Engineer: This site mixes leucines and alanines with charged side chains, so a binder has to cover greasy surface while accommodating groups that prefer water. The target is an IraD/Gp25-like domain-containing protein from Oceanospirillum.

Its sequence is: MKAGLLRRLNDDVLQGDIEALAALLALQLQDLLNVRAGSCLSNLELGLPAISPVQLQGDTVQSQRLAKVIQLQVSRFEPRLQQSEVVAEGDKQGVMLFTLKSFFEQRYERYQAKYQIRIDSDSRVAVLCTGLQSIGPAHR

The starting design, an 89-residue minibinder, is: SNEERVEGMTVEEARRRLSEIKKLFEKTPMSEDARENFEKVFSALERGLDKLEEVEEVDSEARIELLKLVLLASAYFYKNRAERNLSVN

This is the structural model for those sequences.
């Protein structure tokens, strides 16, 4: 009982900082994915191509290609996220939606994080954390 | 190294930093998505600090990591605000 209670109180503190980290990563991902390809002369690999959702409406092949580009950007430029996978969820009314699933480690625990990535008609990217779950101890 | 930088920070100082940032945040223009993310960050950090004050014996690693996230959130907020000022003008 006493050991279990102390562990539960410490787990509550850990949960707070993990939620904060996941949300901070969403902000960093949003900044990353709003970089236009070629705009950073010191790193020409950084950034997304200029793609309008209206031009891609109904084009499943191009949406999946963009998902792969997003996946590469996240994998290359956000090293805290591991095994990132991005899937196109389709488009609605000029908005493209993607789901990013990824993992990160904090304090010897491994977490799965899910993010919704939205690209609007102005090609602006928004990223929101939509899921966060502990999947057990990180392998030492 | 990073542990040494937060070693002297108290929970009271961390809470004061968050309060200052929140006041500026309320006056800072940003997208709704960015605002939602910052609100989640601030809420999560405040909950963590509340629990840290509640527990008499705290894992020093948990304390250090929470305080590091307060510093990281602060740095990211001010970076975001500075970039906004540059892009507007």
């Amino acid at each position: 009982m006493k050991a279990g209670l102390l562990r539960r109180l410490n787990d509550d503190v850990l949960q707070g900082d993990i939620e904060a980290l996941a949300a901070l990563l969403a902000l960093q991902l949003q900044d990353l994915l709003n970089v236009r390809a070629g705009s950073c002369l010191s790193n020409l690999e950084l950034g997304l191509p200029a793609i309008s959702p209206v031009q891609l409406q109904g084009d499943t092949v191009q949406s999946q290609r963009l998902a792969k580009v997003i996946q590469l950007q996240v994998s290359r430029f956000e090293p805290r996220l591991q095994q990132s996978e991005v899937v196109a969820e389709g488009d609605k009314q000029g908005v493209m939606l993607f789901t990013l699933k990824s993992f990160f480690e904090q304090r010897y625990e491994r977490y799965q994080a899910k993010y919704q990535i939205r690209i609007d008609s102005d090609s602006r990217v928004a990223v929101l954390c939509t899921g966060l779950q502990s999947i057990g101890p990180a392998h030492r | 190294s990073n542990e040494e930088r937060v070693e002297g920070m108290t929970v009271e100082e961390a809470r004061r930093r968050l309060s200052e940032i929140k006041k500026l945040f309320e006056k800072t223009p940003m997208s709704e998505d960015a605002r939602e993310n910052f609100e989640k960050v601030f809420s999560a950090l405040e909950r963590g600090l509340d629990k840290l004050e509640e527990v008499e014996e705290v894992d020093s690693e948990a304390r250090i990591e929470l305080l590091k996230l307060v510093l990281l959130a602060s740095a990211y907020f001010y970076k975001n605000r500075a970039e906004r000022n540059l892009s507007v003008n």

How do the two meet?

Analyst: The structures and binding outcomes here are all computational estimates, and none has been measured. The binder's third and fourth helices lie against a helical stretch of the target, roughly L9 to D31. They also reach target Q106 and R107, and strands carrying R118 and A126 to C129. Each variant is built on, and compared with, the best design so far, which we call the template.

Engineer: Binder D33 forms a salt bridge with target R118 and rests on A126, while binder K51 lies against target D12 and V13. What happens with D33Q and K51A together?

Analyst: Predicted binding is reduced, and the template stays. The variant has no reliably modelled binding position, so its contacts cannot be read. Losing the charge pair or the lysine's packing could each be responsible, and this variant does not separate them.

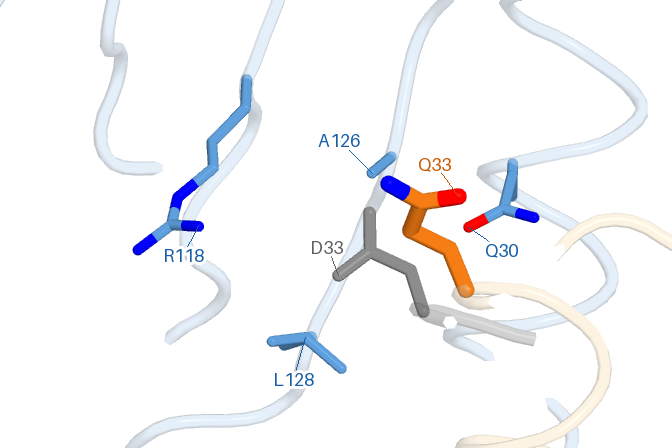
Binder replacement D33Q is shown with the old side chain in gray, the new one in orange, and target Q30, R118, A126 and L128 in blue. Each close-up shows one of several predicted models, with close polar atoms joined by dashes; the text goes by what most predictions agree on, which may be fewer bonds.

Engineer: In the fourth helix, binder E61 has a backbone hydrogen bond to target R107. What about E61D?

Analyst: It is predicted to be neutral and is not kept. Aspartate makes the same bond, which probably depends little on side-chain length because it involves the backbone.

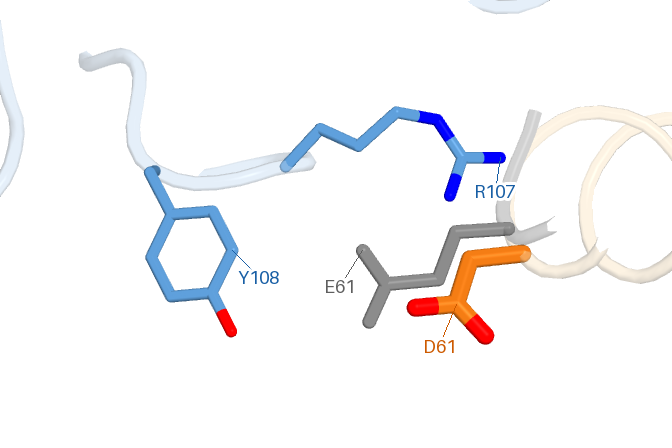
Binder replacement E61D is shown beside target R107 and Y108.

Engineer: Binder E36 sits against target L128, and binder D59, in a loop, only grazes target N10. How do E36A and D59F fare together?

Analyst: They give a large predicted loss and are dropped. No dependable arrangement of the complex emerges. Alanine may remove useful packing against the strand, or phenylalanine may be too bulky and greasy for the loop, but neither can be blamed alone.

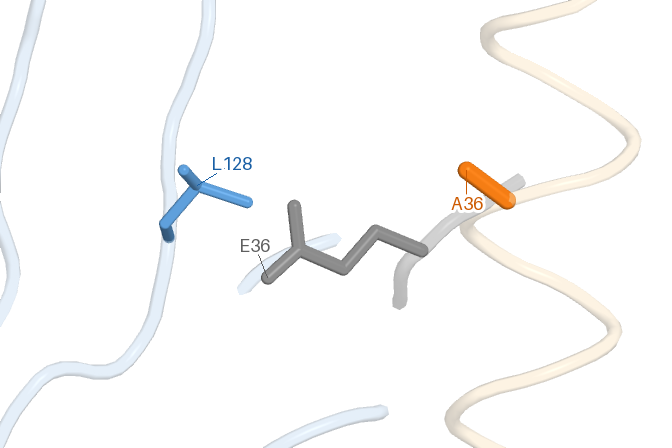
Binder replacement E36A is shown near target L128, with the variant overlaid on the earlier design's pose.

Engineer: Binder E65, in the fourth helix, hydrogen bonds to target Q106 and leans on R107. What does E65D do?

Analyst: Predicted binding is essentially unchanged, so the template keeps glutamate. Aspartate trades the Q106 bond for a salt bridge with target R107, but also sits near the negative charge of target D17. These effects may roughly cancel.

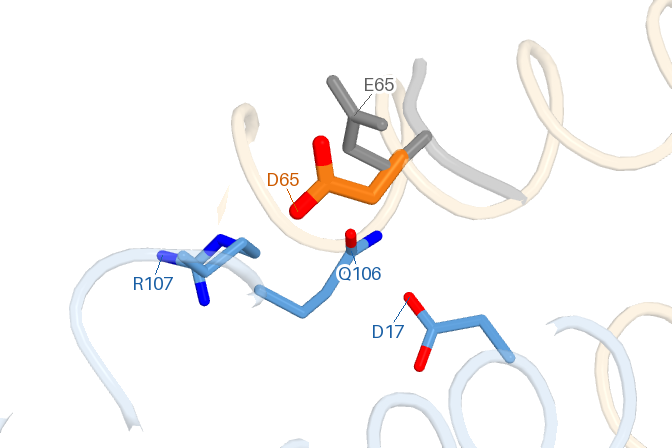
Binder replacement E65D is shown with target D17, Q106 and R107.

Engineer: Binder S31 is a loop residue with no consistent target contact. And S31N?

Analyst: Computed binding holds about level, and serine stays. The asparagine just brushes target Q30, while elsewhere binder V55 picks up target L6. Such peripheral contacts apparently add little.

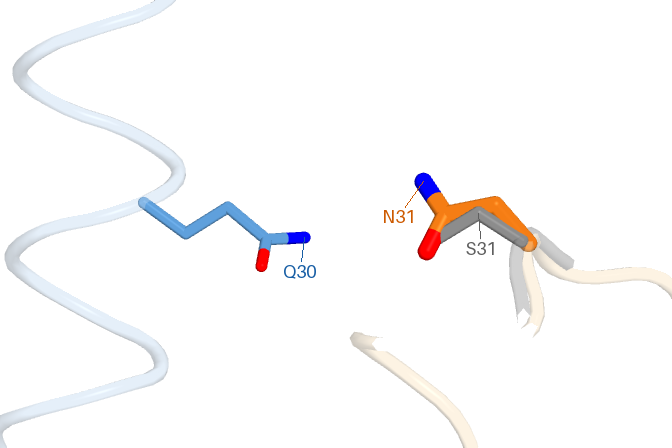
Binder replacement S31N is shown near target Q30.

Engineer: Binder L45, in the third helix, rests against target A20. What follows from L45E?

Analyst: Computed binding goes down sharply, so leucine remains. The variant cannot be placed on the target with confidence. A likely reason is that glutamate would have to shed water to face alanine's methyl group, which offers its charge nothing in return.

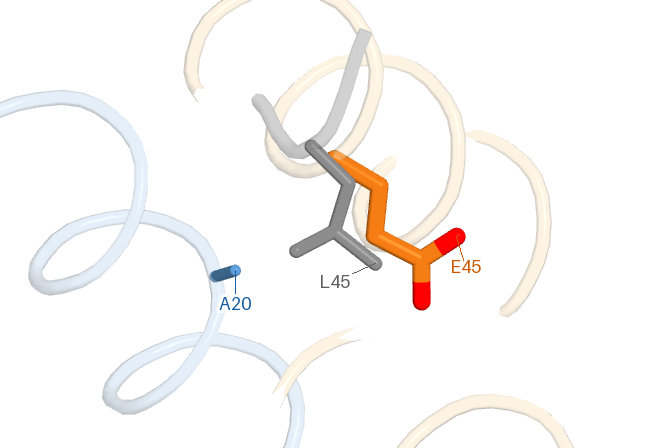
Binder replacement L45E is shown by target A20, with the variant overlaid on the earlier design's pose.

Engineer: Binder L69, in the fourth helix, lies against target D17 and L21. What about L69T?

Analyst: That brings a large predicted gain, and this variant becomes the template. Threonine hydrogen bonds to target D17 while still touching L21. Its hydroxyl and methyl groups plausibly suit this boundary between polar and greasy surface, where leucine gives the aspartate no bonding partner. Neighboring contacts shift too and may contribute: binder E61 gains a salt bridge with target R107 and binder A62 meets target L14, although binder E65 now lies near the like charge of target D17.

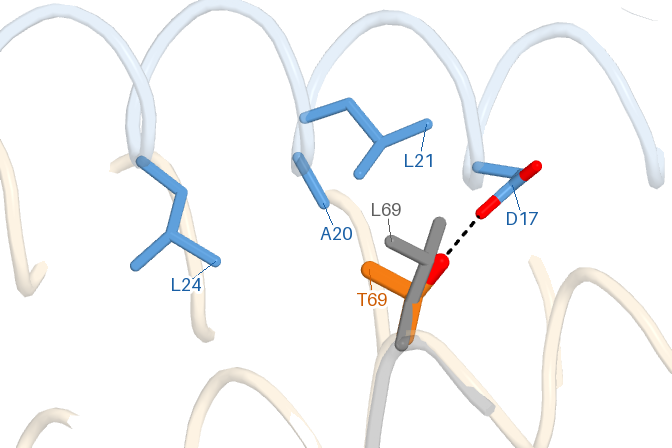
Binder replacement L69T is shown with target D17, A20, L21 and L24.

Engineer: On this template, binder E61 both presses against target R107 and pairs with its charge. What does E61D do here?

Analyst: Predicted binding again stays about the same, and the replacement is not adopted. Aspartate preserves both the packing and the salt bridge, suggesting that the flexible arginine can meet an acid of either length.

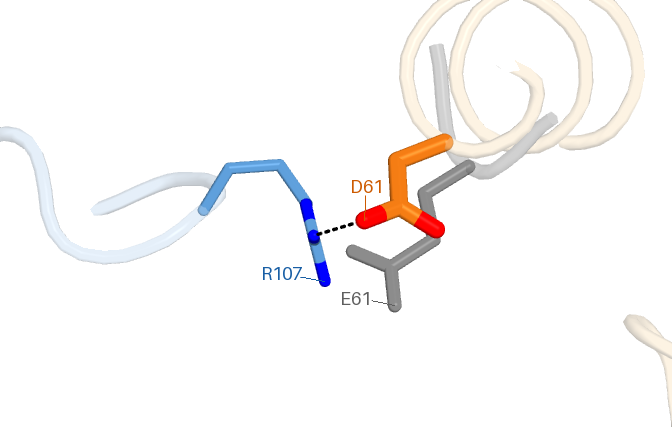
Binder replacement E61D is shown next to target R107.

Engineer: Binder A34, in the third helix, lightly contacts target L27 and Q30. Binder A62, in the fourth, sits on target L14. How does A34R with A62I turn out?

Analyst: The pair is predicted to be beneficial, and both join L69T in the template. The arginine lies along target L27 and forms a salt bridge with D31, a natural use of a hydrocarbon stem with a charged tip. The isoleucine spreads across target N10, V13 and L14, covering more surface than alanine. Either or both could explain the gain, since neither appears alone.

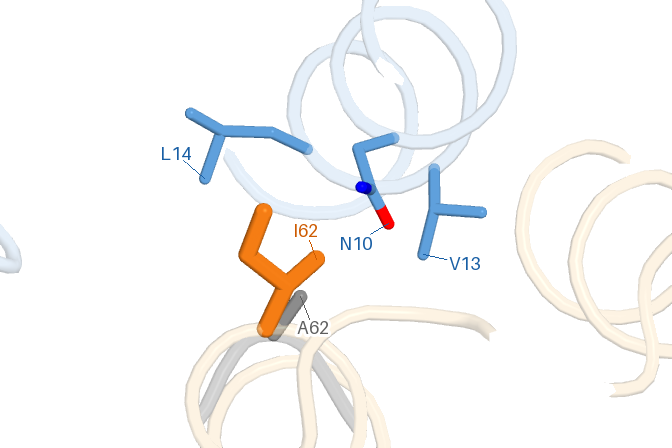
Binder replacement A62I is shown with target N10, V13 and L14.

Engineer: Binder D33 still pairs with target R118 and touches A126. What happens with D33T?

Analyst: There is no clear predicted gain or loss, so aspartate stays. Threonine hydrogen bonds to target R118 and contacts both A126 and L128, which may make up for the salt bridge. A negative charge thus seems dispensable here, a caution against blaming the earlier D33Q and K51A loss on that charge alone.

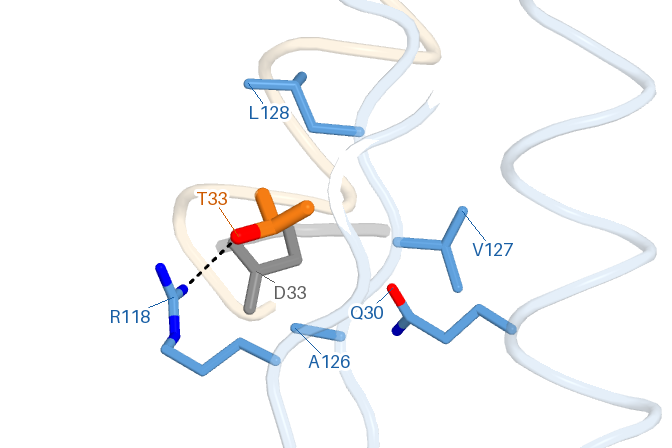
Binder replacement D33T is shown with target Q30, R118, A126, V127 and L128.

Engineer: Binder L45 covers target A20, and binder L72, in the fourth helix, meets target L24. What about L45K with L72H?

Analyst: The combination is predicted to be strongly deleterious and is discarded. Lysine keeps contact with target A20 and forms a salt bridge with D17, but histidine scarcely reaches L24. Binder A44, D59 and E61 also lose, respectively, packing with target E19, a backbone hydrogen bond to N10 and packing with R107. Taken with L45E, this suggests that binder position 45 takes either charge poorly, though L72H could account for some or all of this loss.

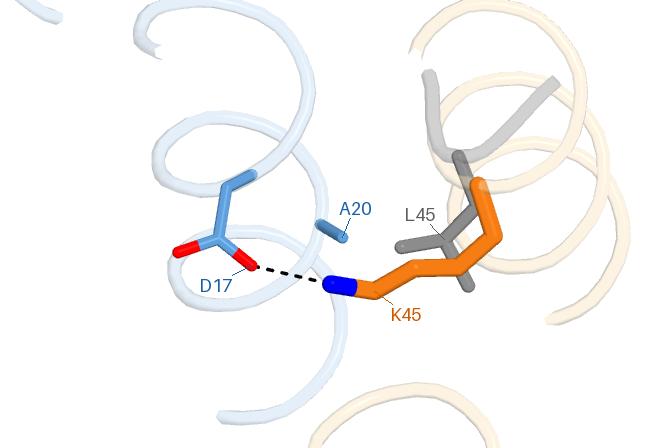
Binder replacement L45K is shown with target D17 and A20.

Engineer: Binder V41, in the third helix, nestles against target A23 and L24. How does V41A fare?

Analyst: It is predicted to be neutral, and the template keeps valine. Alanine gives up target A23 but still meets L24, so a small nonpolar group appears sufficient.

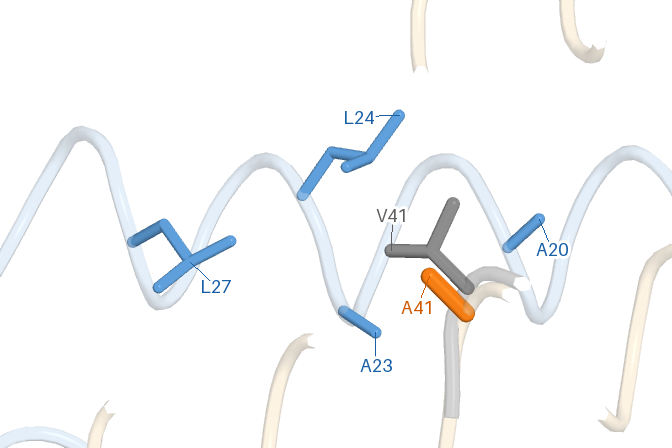
Binder replacement V41A is shown with target A20, A23, L24 and L27.

Engineer: One helical turn along, binder A44 rests on target E19 and A20. What if V41A comes with A44G?

Analyst: Computed binding hardly moves, and neither replacement is kept. Binder A41 now contacts target A20 and L24, while the glycine only skims G16, D17, E19 and A20. Glycine usually costs helix stability as well as packing, and the contacts do not clearly explain why it is tolerated here.

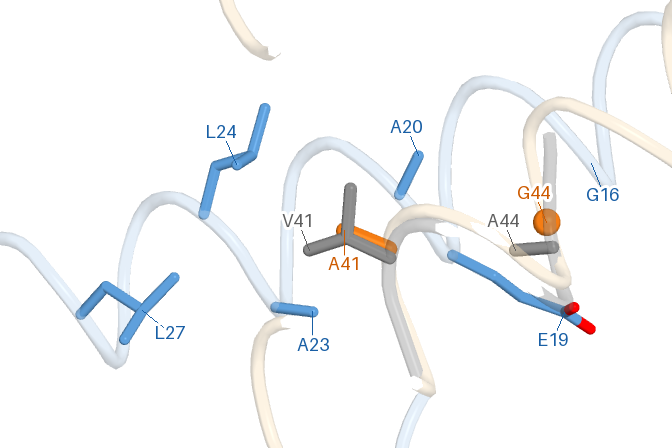
Binder replacements V41A and A44G are shown with target G16, E19, A20, A23, L24 and L27.

Engineer: Binder L66, in the fourth helix, lies across target V13 and D17. What does L66S do?

Analyst: The result is a predicted loss, so leucine is retained. Serine hydrogen bonds to target D17 but no longer covers V13, and binder T69 loses its own bond to D17. Binder E61 also stops packing against target R107. Binder L52 gains packing with target V13 and binder E65 moves clear of target D17, evidently without making up the difference. The serine may simply take over threonine's partner while giving up useful nonpolar bulk.

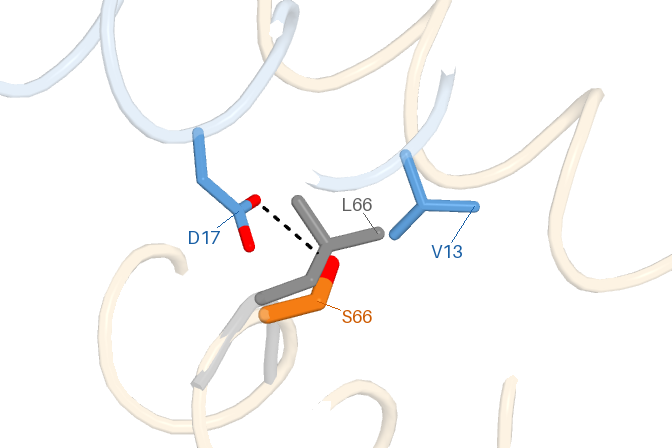
Binder replacement L66S is shown with target V13 and D17.

Engineer: Binder L52, in the third helix, has a glancing contact with target V13. Binder E65 bonds to target Q106, leans on R107 and sits near D17. What about L52I with E65D?

Analyst: Predicted binding is about unchanged, and the template stands. Isoleucine settles against target V13, and aspartate swaps the Q106 bond for a salt bridge with target R107 while staying near D17. Meanwhile binder L72 and A73 lose their packing with target L24, which may offset the new contacts.

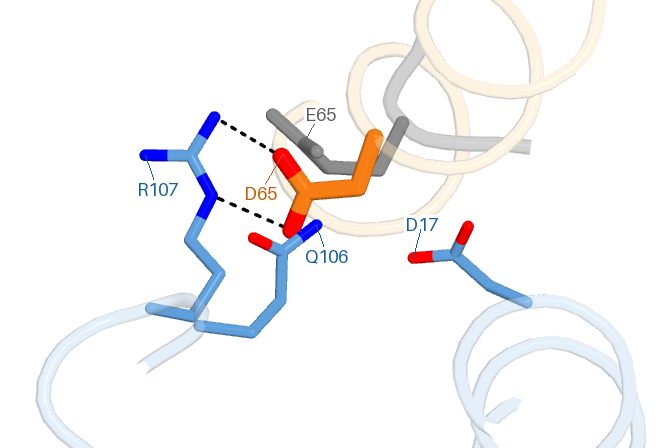
Binder replacement E65D is shown beside target D17, Q106 and R107.

Engineer: Binder F38, in the third helix, presses on target L27. And F38M?

Analyst: Computed binding stays roughly where it is, and phenylalanine remains. Methionine contacts the same leucine, so a sizeable nonpolar side chain seems to serve without an aromatic ring.

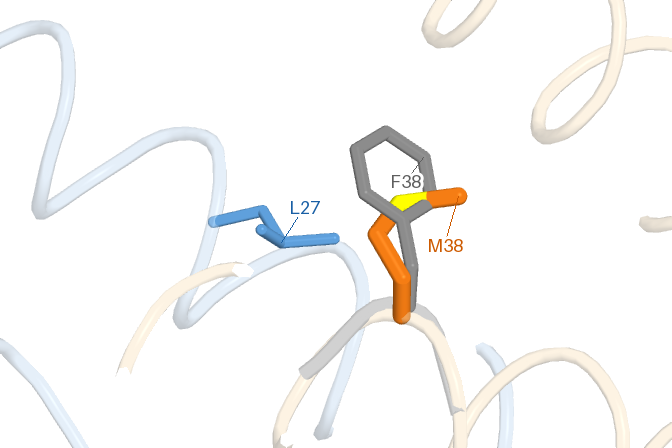
Binder replacement F38M is shown against target L27.

Engineer: Which design comes out best overall?

Analyst: The one carrying L69T, A34R and A62I. Its predicted binding is greatly improved over the start, and its interface is modelled with confidence.

Its sequence is: SNEERVEGMTVEEARRRLSEIKKLFEKTPMSEDRRENFEKVFSALERGLDKLEEVEEVDSEIRIELLKTVLLASAYFYKNRAERNLSVN

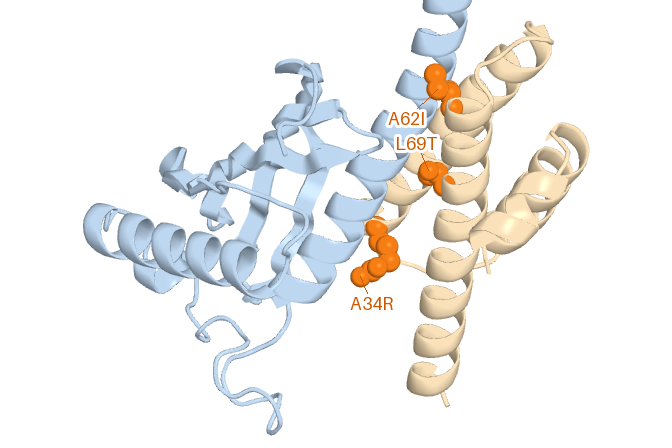
The whole final complex is shown with the target in pale blue, the binder in pale orange, and side chains that differ from the start as orange spheres.

Engineer: What does this target want from a binder?

Analyst: The predictions favor a nonpolar face on two helices, with polar groups placed precisely. The clearest preference is threonine at binder position 69, bonding to target D17 while touching L21. Beside it they favor leucine at 45, over target A20, and at 66, over target V13 and D17. Arginine at 34 and isoleucine at 62 are favored as a pair, the first reaching target D31 and the second covering N10, V13 and L14. Binder N37, R47 and Y76 make modelled polar contacts with the target's V127 backbone, E19 and D31 respectively, though no variant tests them.

There is predicted latitude elsewhere in the binder: either acid at 61 and 65, threonine at 33, methionine at 38, and smaller residues at 41 and 44. The predictions argue against glutamate, and possibly any charge, at 45, and against serine at 66. They also suggest care with D33Q, K51A, E36A, D59F and L72H, each seen only in a pair that lowers computed binding. A new hydrogen bond or salt bridge appears most useful when the surrounding packing survives.